Binder design review: a bacterial NUDIX domain-containing protein

Target sequence: MSGKSAANSAADTSWESDGPRTHRVAVGAYIFREGRVLLVKRMNPPYTFAPPGGRLNVGEDPETGLRREVREETGLEIELLGLAHYWYGSMDGAKPELLCMNFLAESAEEDVRLSDEHSASVWASRADIESGTIQTLDEKGYGYRPEDILLAFDLYLQRQGVAR

Starting minibinder: QYERYLPSEEQQKDAIQFVTNLVKAYEEELDNFLEEVGPSEEKLEELSEIFERTFDKNMAKIDHSNLNAETYAKFVAALRKSLKEEIQ

Co-folded model of the target and the binder:
Amino acid sequence: MSGKSAANSAADTSWESDGPRTHRVAVGAYIFREGRVLLVKRMNPPYTFAPPGGRLNVGEDPETGLRREVREETGLEIELLGLAHYWYGSMDGAKPELLCMNFLAESAEEDVRLSDEHSASVWASRADIESGTIQTLDEKGYGYRPEDILLAFDLYLQRQGVAR
Amino acid sequence: QYERYLPSEEQQKDAIQFVTNLVKAYEEELDNFLEEVGPSEEKLEELSEIFERTFDKNMAKIDHSNLNAETYAKFVAALRKSLKEEIQ
Repeated sequence: MSGKSAANSAADTSWESDGPRTHRVAVGAYIFREGRVLLVKRMNPPYTFAPPGGRLNVGEDPETGLRREVREETGLEIELLGLAHYWYGSMDGAKPELLCMNFLAESAEEDVRLSDEHSASVWASRADIESGTIQTLDEKGYGYRPEDILLAFDLYLQRQGVAR
Repeated sequence: QYERYLPSEEQQKDAIQFVTNLVKAYEEELDNFLEEVGPSEEKLEELSEIFERTFDKNMAKIDHSNLNAETYAKFVAALRKSLKEEIQ
């Protein structure tokens, strides 16, 4: 078991890890700014663009974990708007399935400071997603489906009081 | 590959709160257990039972009468499977 925060049990160190233990529950953010959504390119399979996010530490609630992951990966502070959707499955075929909760968010800041976990970032328009200009699936079909990213655009516009 | 679920606005709050309550309750129960006995291979079955009890306790707290039953069932199944795998 991963301990609360970074702590591991001191009673039996034979299975302790160096880092915090995590749940197989992840959080991600569709961060919107000026009609575009932030996507970051993964450094682990699949090597595709995805919303920033990561797994919850044991005991970490979704909002706290999401803000932590976004700060770590992008340097951004975000305003959370609510849950967009969630998914269950595997992003790379080699790892066990997990639950990912994806939120709608906004950022007042455009400048992204990527961590070593991501090789690139892009503020993608709806048209960029529709055209396939930005690769979100690899050739095996792993990654974020464009229709789910487009759904996030629809949900975001709905919250802004724009037509739908 | 994955299955995507779209919760209603009402279900969004319940889903977020459910996960929040579960991860915190699980951490408290497991931390207390590990402080008393420590993790070991002989205790893995007890950890699984602790998880199942904790999950069931938190499921009982959720009023899901206003939720789409199929969507709720899929969310619960996905969450149970995902969280339980962390004890292995």

Every structure and effect described here came from computational prediction, and none was confirmed by experiment.

1. The first variant changed the binder's threonine 20 to histidine, glutamate 27 to glutamine, serine 40 to valine and threonine 71 to arginine. In helix 1, Thr20 had rested against target Asp61, and Glu27 against Val58 and Gly59. Thr71 in helix 3 had grazed target Tyr86, while loop residue Ser40 had no lasting contact. The set was computed to be strongly unfavorable, and the binder could not be placed reliably. The larger histidine may have crowded the target loop, but no swap could be blamed individually.

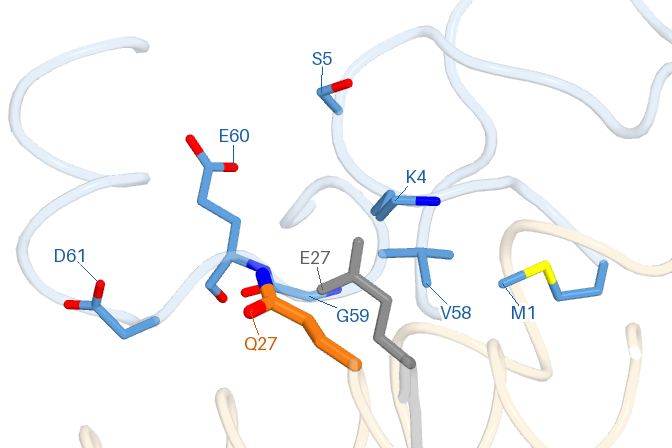
Glutamate 27 to glutamine, overlaid on the parent's pose near target Val58 and Gly59, with the old side chain gray, the new one orange and target residues blue. The close-ups each come from a single predicted structure, whose polar contacts are dashed; the description keeps to bonds found in a majority of the models.

2. This variant swapped tyrosine 2 to aspartate, glutamate 3 to lysine, glutamate 35 to tryptophan and serine 82 to tyrosine. On the binder's strand, Tyr2 had contacted target Trp87, Gly89, Arg145 and Asp148, and Glu3 had paired backbones with Tyr88. Ser82 in helix 3 had hydrogen-bonded to the backbone of target Arg24 and Leu99; Glu35 had no steady partner. Together the swaps were computed to be strongly favorable, and all four entered the new parent. The binder shifted: Asp2 lost target Arg145 and Asp148, the strand pairing loosened and Tyr82 made no lasting contact. In exchange, binder Phe18 met target Leu99, and Glu52 and Asp56 formed salt bridges with target Arg24. The new seating may explain the gain, though its cause was not isolated.

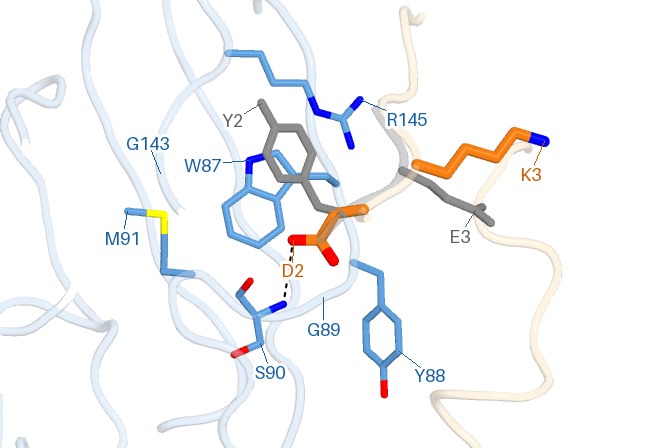
Tyrosine 2 to aspartate and glutamate 3 to lysine, beside target Trp87, Tyr88, Ser90 and Arg145.

3. Next came aspartate 2 to glutamate, arginine 4 to methionine, tyrosine 5 to phenylalanine and glutamate 27 to valine. On the target, Asp2 had touched Trp87, Gly89 and Ser90, Arg4 had salt-bridged Asp148, Tyr5 had paired with Tyr86, and Glu27 had met Val58. The result was computed to be highly unfavorable, with no dependable pose. Uncharged methionine cannot keep a salt bridge, which offered one plausible cause among several.

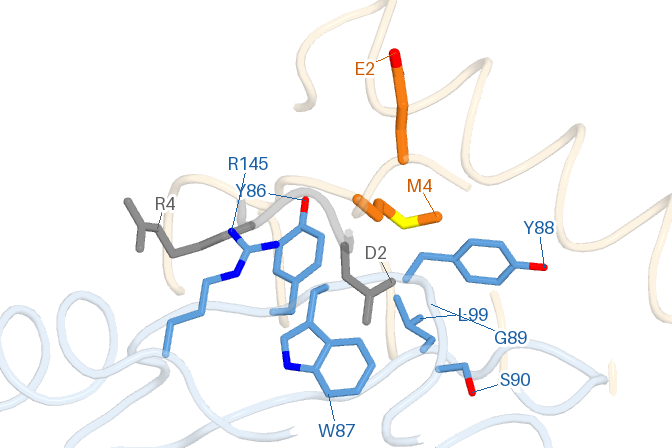
Arginine 4 to methionine and aspartate 2 to glutamate, overlaid on the parent's pose near target Tyr86, Trp87 and Arg145.

4. Glutamine 12 to isoleucine altered a helix 1 residue that had lain against target Leu83 and hydrogen-bonded to its backbone. This one swap was computed to be unfavorable by a wide margin, leaving the binder's position uncertain. Isoleucine lacks the amide and branches close to the backbone, so lost polarity or poor shape may have been responsible.

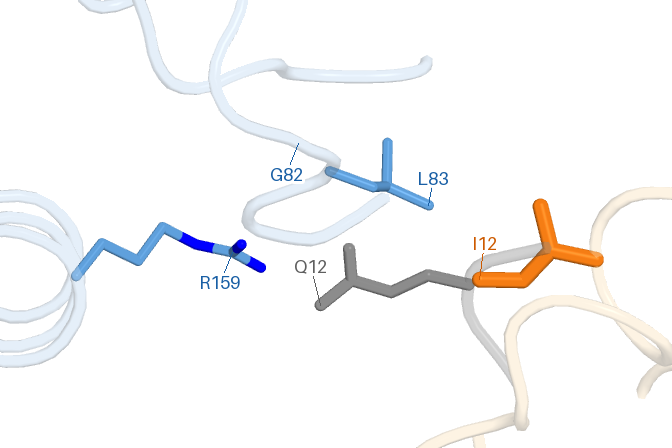
Glutamine 12 to isoleucine, overlaid on the parent's pose by target Leu83 and Arg159.

5. Further along helix 1, leucine 22 to lysine replaced a side chain that had only brushed target Val25. The effect was computed to be strongly unfavorable, and no trustworthy complex emerged. So light a contact hardly explained the loss; the charge may have been costly to bury or may have disturbed the binder's own packing.

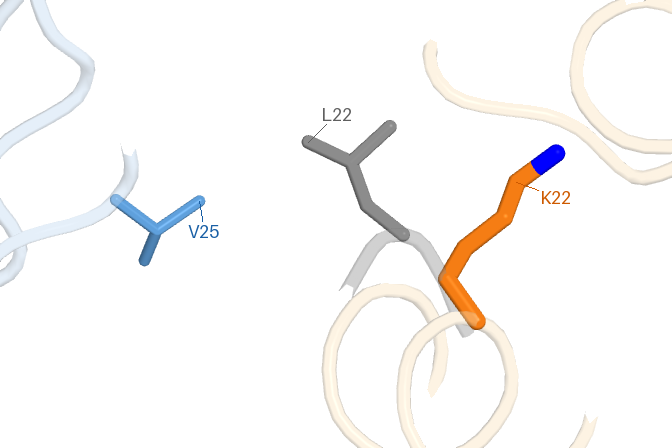
Leucine 22 to lysine, next to target Val25.

6. One variant combined tyrosine 5 to aspartate, phenylalanine 18 to glutamine, glutamate 45 to alanine and histidine 64 to asparagine. Binder Tyr5 and loop residue His64 had both hydrogen-bonded through their backbones to target Tyr86. His64 had also leaned on target Tyr88, and Phe18 on Leu99, while Glu45 in helix 2 had no stable contact. Computed to be heavily unfavorable, the variant had no reliable placement. Removing three rings at once probably stripped much of the cover from the target's nonpolar strand surface.

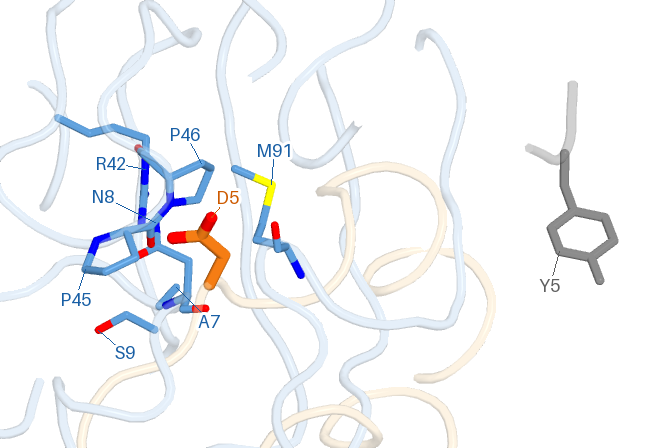
Tyrosine 5 to aspartate, overlaid on the parent's pose, with target Arg42, Pro45, Pro46 and Met91.

7. Glutamate 49 to arginine reversed a charge in helix 2, at a position with no sustained target contact. It was computed to be essentially neutral, and the parent was kept. The arginine found no steady partner either, suggesting that the site faced solvent.

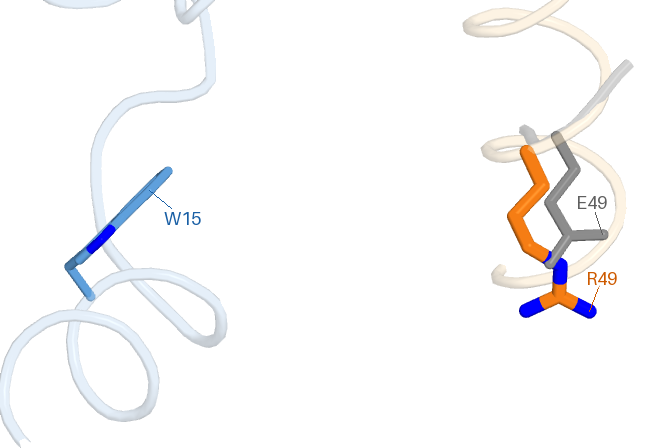
Glutamate 49 to arginine, shown with target Trp15.

8. The swaps here were lysine 3 to phenylalanine, threonine 20 to valine, glutamate 27 to aspartate and leucine 67 to arginine. Lys3 had skimmed target Tyr86 through Tyr88, and Thr20 had skimmed Asp61 and Pro62. Glu27 had touched target Val58, and loop residue Leu67 had nestled against Tyr86 and Leu99. The combination was computed to be strongly unfavorable and gave no credible pose. A charge in Leu67's hydrophobic site was a likely contributor, although it was never tested alone.

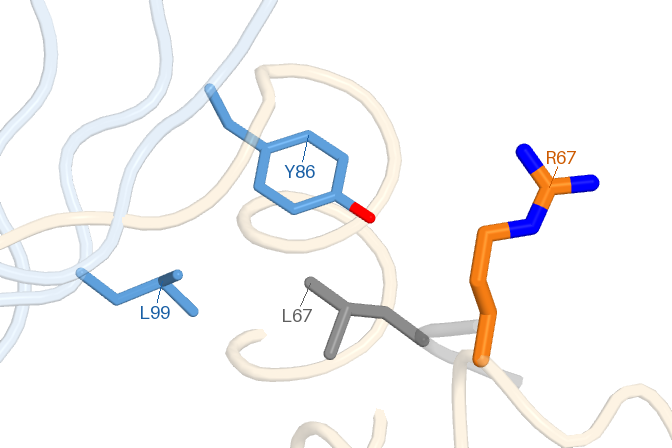
Leucine 67 to arginine, overlaid on the parent's pose against target Tyr86 and Leu99.

9. Alanine 15 to aspartate changed a small helix 1 residue that had sat just within reach of target Leu83, Tyr86 and Met101. A large unfavorable effect was computed, and the binding arrangement became uncertain. These mostly nonpolar neighbors probably offered a carboxylate little room and little compensation for shedding its water.

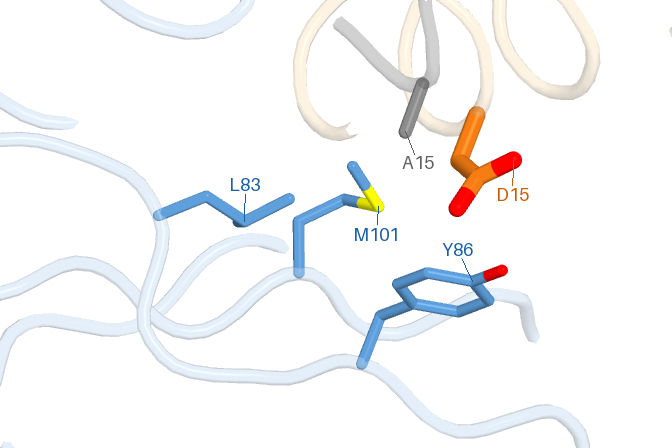
Alanine 15 to aspartate, overlaid on the parent's pose among target Leu83, Tyr86 and Met101.

10. Aspartate 2 to tyrosine returned a strand position to its starting residue. Asp2 had lain against target Trp87 and Gly89 and hydrogen-bonded to the Ser90 backbone. The swap was computed to be favorable, and this variant became the parent. Tyr2 regained packing and hydrogen bonds with target Arg145 and Asp148, while binder Gln1 and Lys3 paired backbones with target Ser90 and Tyr88. Binder Gln12 lost its hydrogen bond to target Leu83. The ring apparently filled the site and anchored the strand, implying that the second variant's gain had come from among its other three swaps.

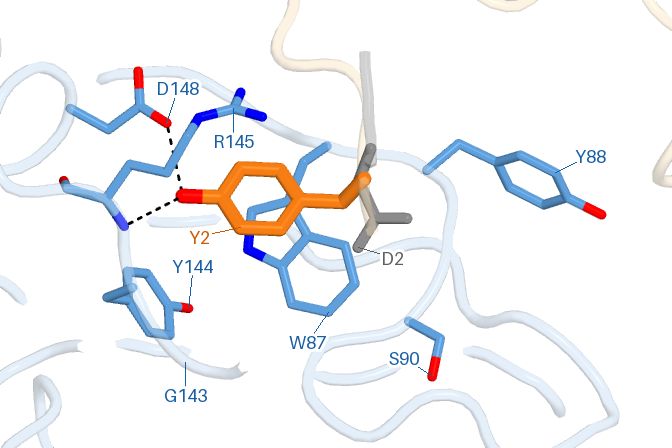
Aspartate 2 to tyrosine, among target Trp87, Ser90, Arg145 and Asp148.

11. This variant carried leucine 6 to valine, tyrosine 26 to histidine, lysine 43 to glutamate and histidine 64 to phenylalanine. Leu6, just past the strand, had contacted target Leu151 and Leu155, and Tyr26 in helix 1 had met His23. His64 had engaged target Tyr86 and Tyr88, whereas Lys43 had no regular partner. The outcome was computed to be very unfavorable, with no secure pose. Smaller side chains at positions 6 and 26 may have loosened the packing, but the four effects could not be separated here.

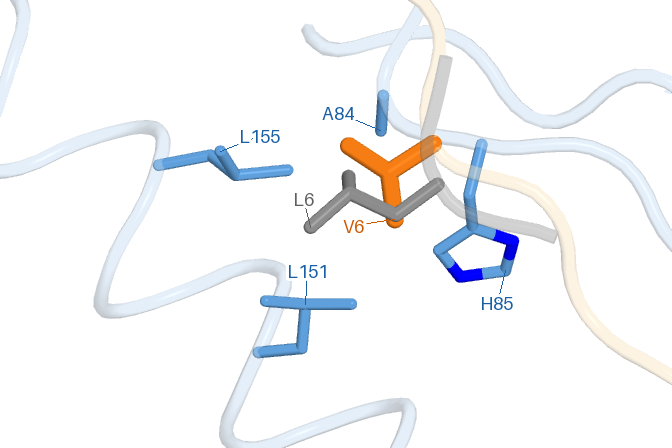
Leucine 6 to valine, near target Leu151 and Leu155.

12. Glutamate 27 to lysine flipped the charge of the helix 1 residue resting on target Val58. On its own it was computed to be strongly unfavorable, and the binder's placement was unresolved. Contact with a valine did not explain a charge preference. Glutamine, valine and aspartate here had also appeared in unfavorable variants, though always alongside other swaps.

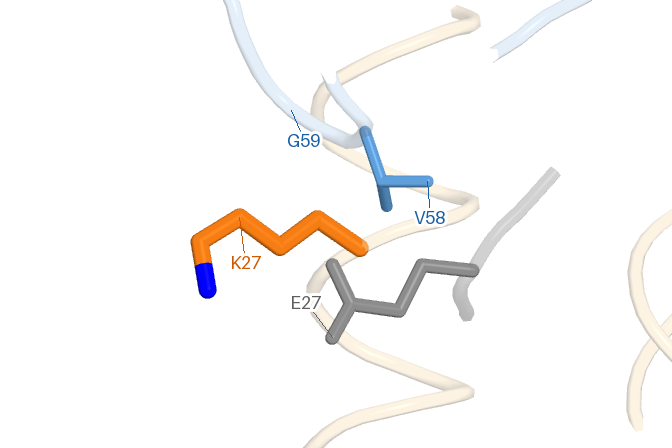
Glutamate 27 to lysine, beside target Val58 and Gly59.

13. Leucine 30 to lysine, one helical turn onward, replaced a residue with no persistent target contact. This swap was computed to be sharply unfavorable and yielded no reliable complex. Interface contacts did not account for it; the leucine may have helped hold the binder's helices together.

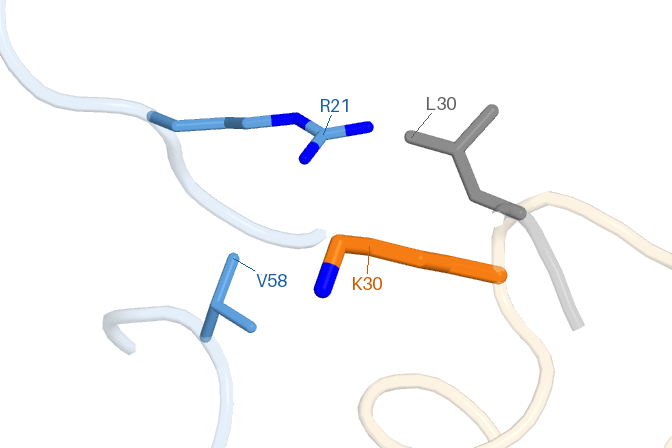
Leucine 30 to lysine, shown with target Arg21 and Val58.

14. Histidine 64 to phenylalanine was then made alone. The loop histidine had leaned on target Tyr88 and bonded through its backbone to Tyr86. The swap was computed to make little difference and was not carried forward. Phe64 kept both interactions and reached target Leu99, but binder Phe18 and Leu67 lost that same residue, perhaps an even trade. The eleventh variant's loss therefore probably involved its other swaps.

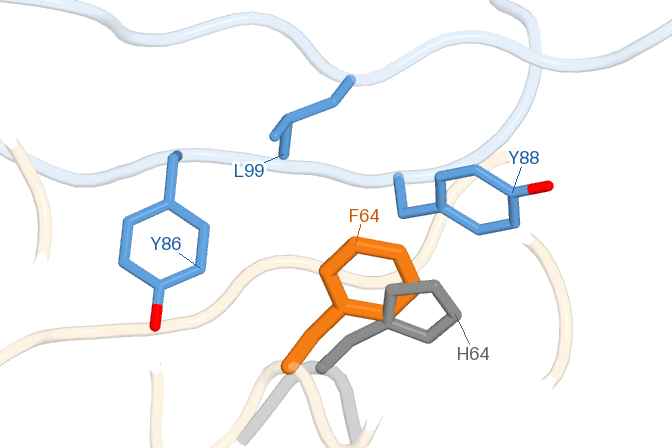
Histidine 64 to phenylalanine, against target Tyr86, Tyr88 and Leu99.

15. Histidine 64 to phenylalanine was also combined with leucine 6 to threonine, glutamate 45 to aspartate and leucine 47 to alanine. His64 had touched target Tyr86 and Tyr88, and Leu6 had touched Leu151 and Leu155. In helix 2, Glu45 had grazed target Ala6, and Leu47 had no steady contact. The set was computed to be about neutral, so the parent stood. Phe64 again took over target Leu99, while Thr6 only brushed the two target leucines, suggesting that close packing at position 6 was dispensable.

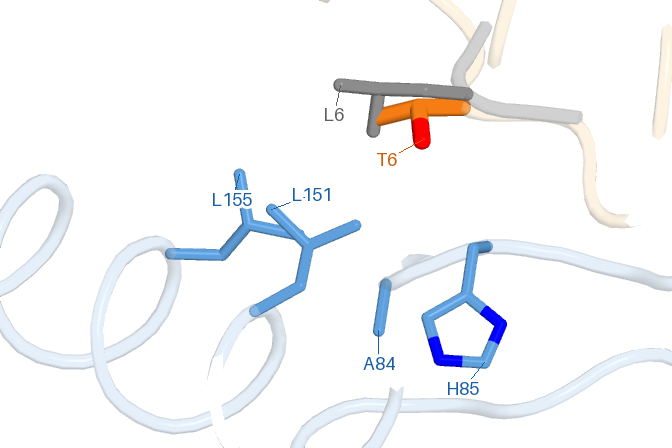
Leucine 6 to threonine, near target Ala84, His85, Leu151 and Leu155.

The best design was the tenth variant, which had a confidently predicted interface and was computed to be far more favorable than the start. It retained glutamate 3 to lysine, glutamate 35 to tryptophan and serine 82 to tyrosine.

Final sequence: QYKRYLPSEEQQKDAIQFVTNLVKAYEEELDNFLWEVGPSEEKLEELSEIFERTFDKNMAKIDHSNLNAETYAKFVAALRKYLKEEIQ

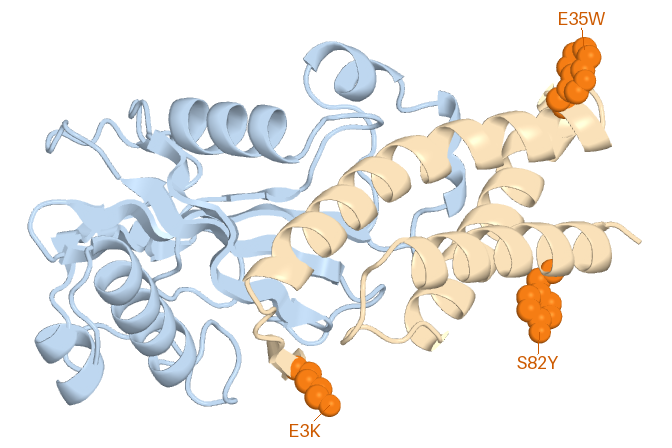
The whole final complex, with the target pale blue, the binder pale orange and side chains that differ from the start as orange spheres.

The predictions favored a binder strand paired with the backbone of target Tyr86, Tyr88 and Ser90. Tyrosine was preferred to aspartate at binder position 2, where it reached target Arg145 and Asp148. Beside it, the best design kept a positive Arg4 against target Asp148 and an aromatic Tyr5 on Tyr86, though neither was tested alone.

Helix 1 was predicted to do best with a small nonpolar Ala15, leucines at 22 and 30, glutamine at 12 and glutamate at 27. Its hydrophobic Ile16, Val19 and Val23 covered target Phe103, Met101 and Val25. Binder Phe18 and Leu67 supplied nonpolar cover for target Leu99, and acidic Asp56 met target Arg24. Position 64 accepted histidine or phenylalanine, position 6 tolerated threonine in one combination, and position 49 took either charge. The predictions weighed most clearly against aspartate at 15, isoleucine at 12 and lysine at 22, 27 or 30, so a position with little target contact was not necessarily free to change.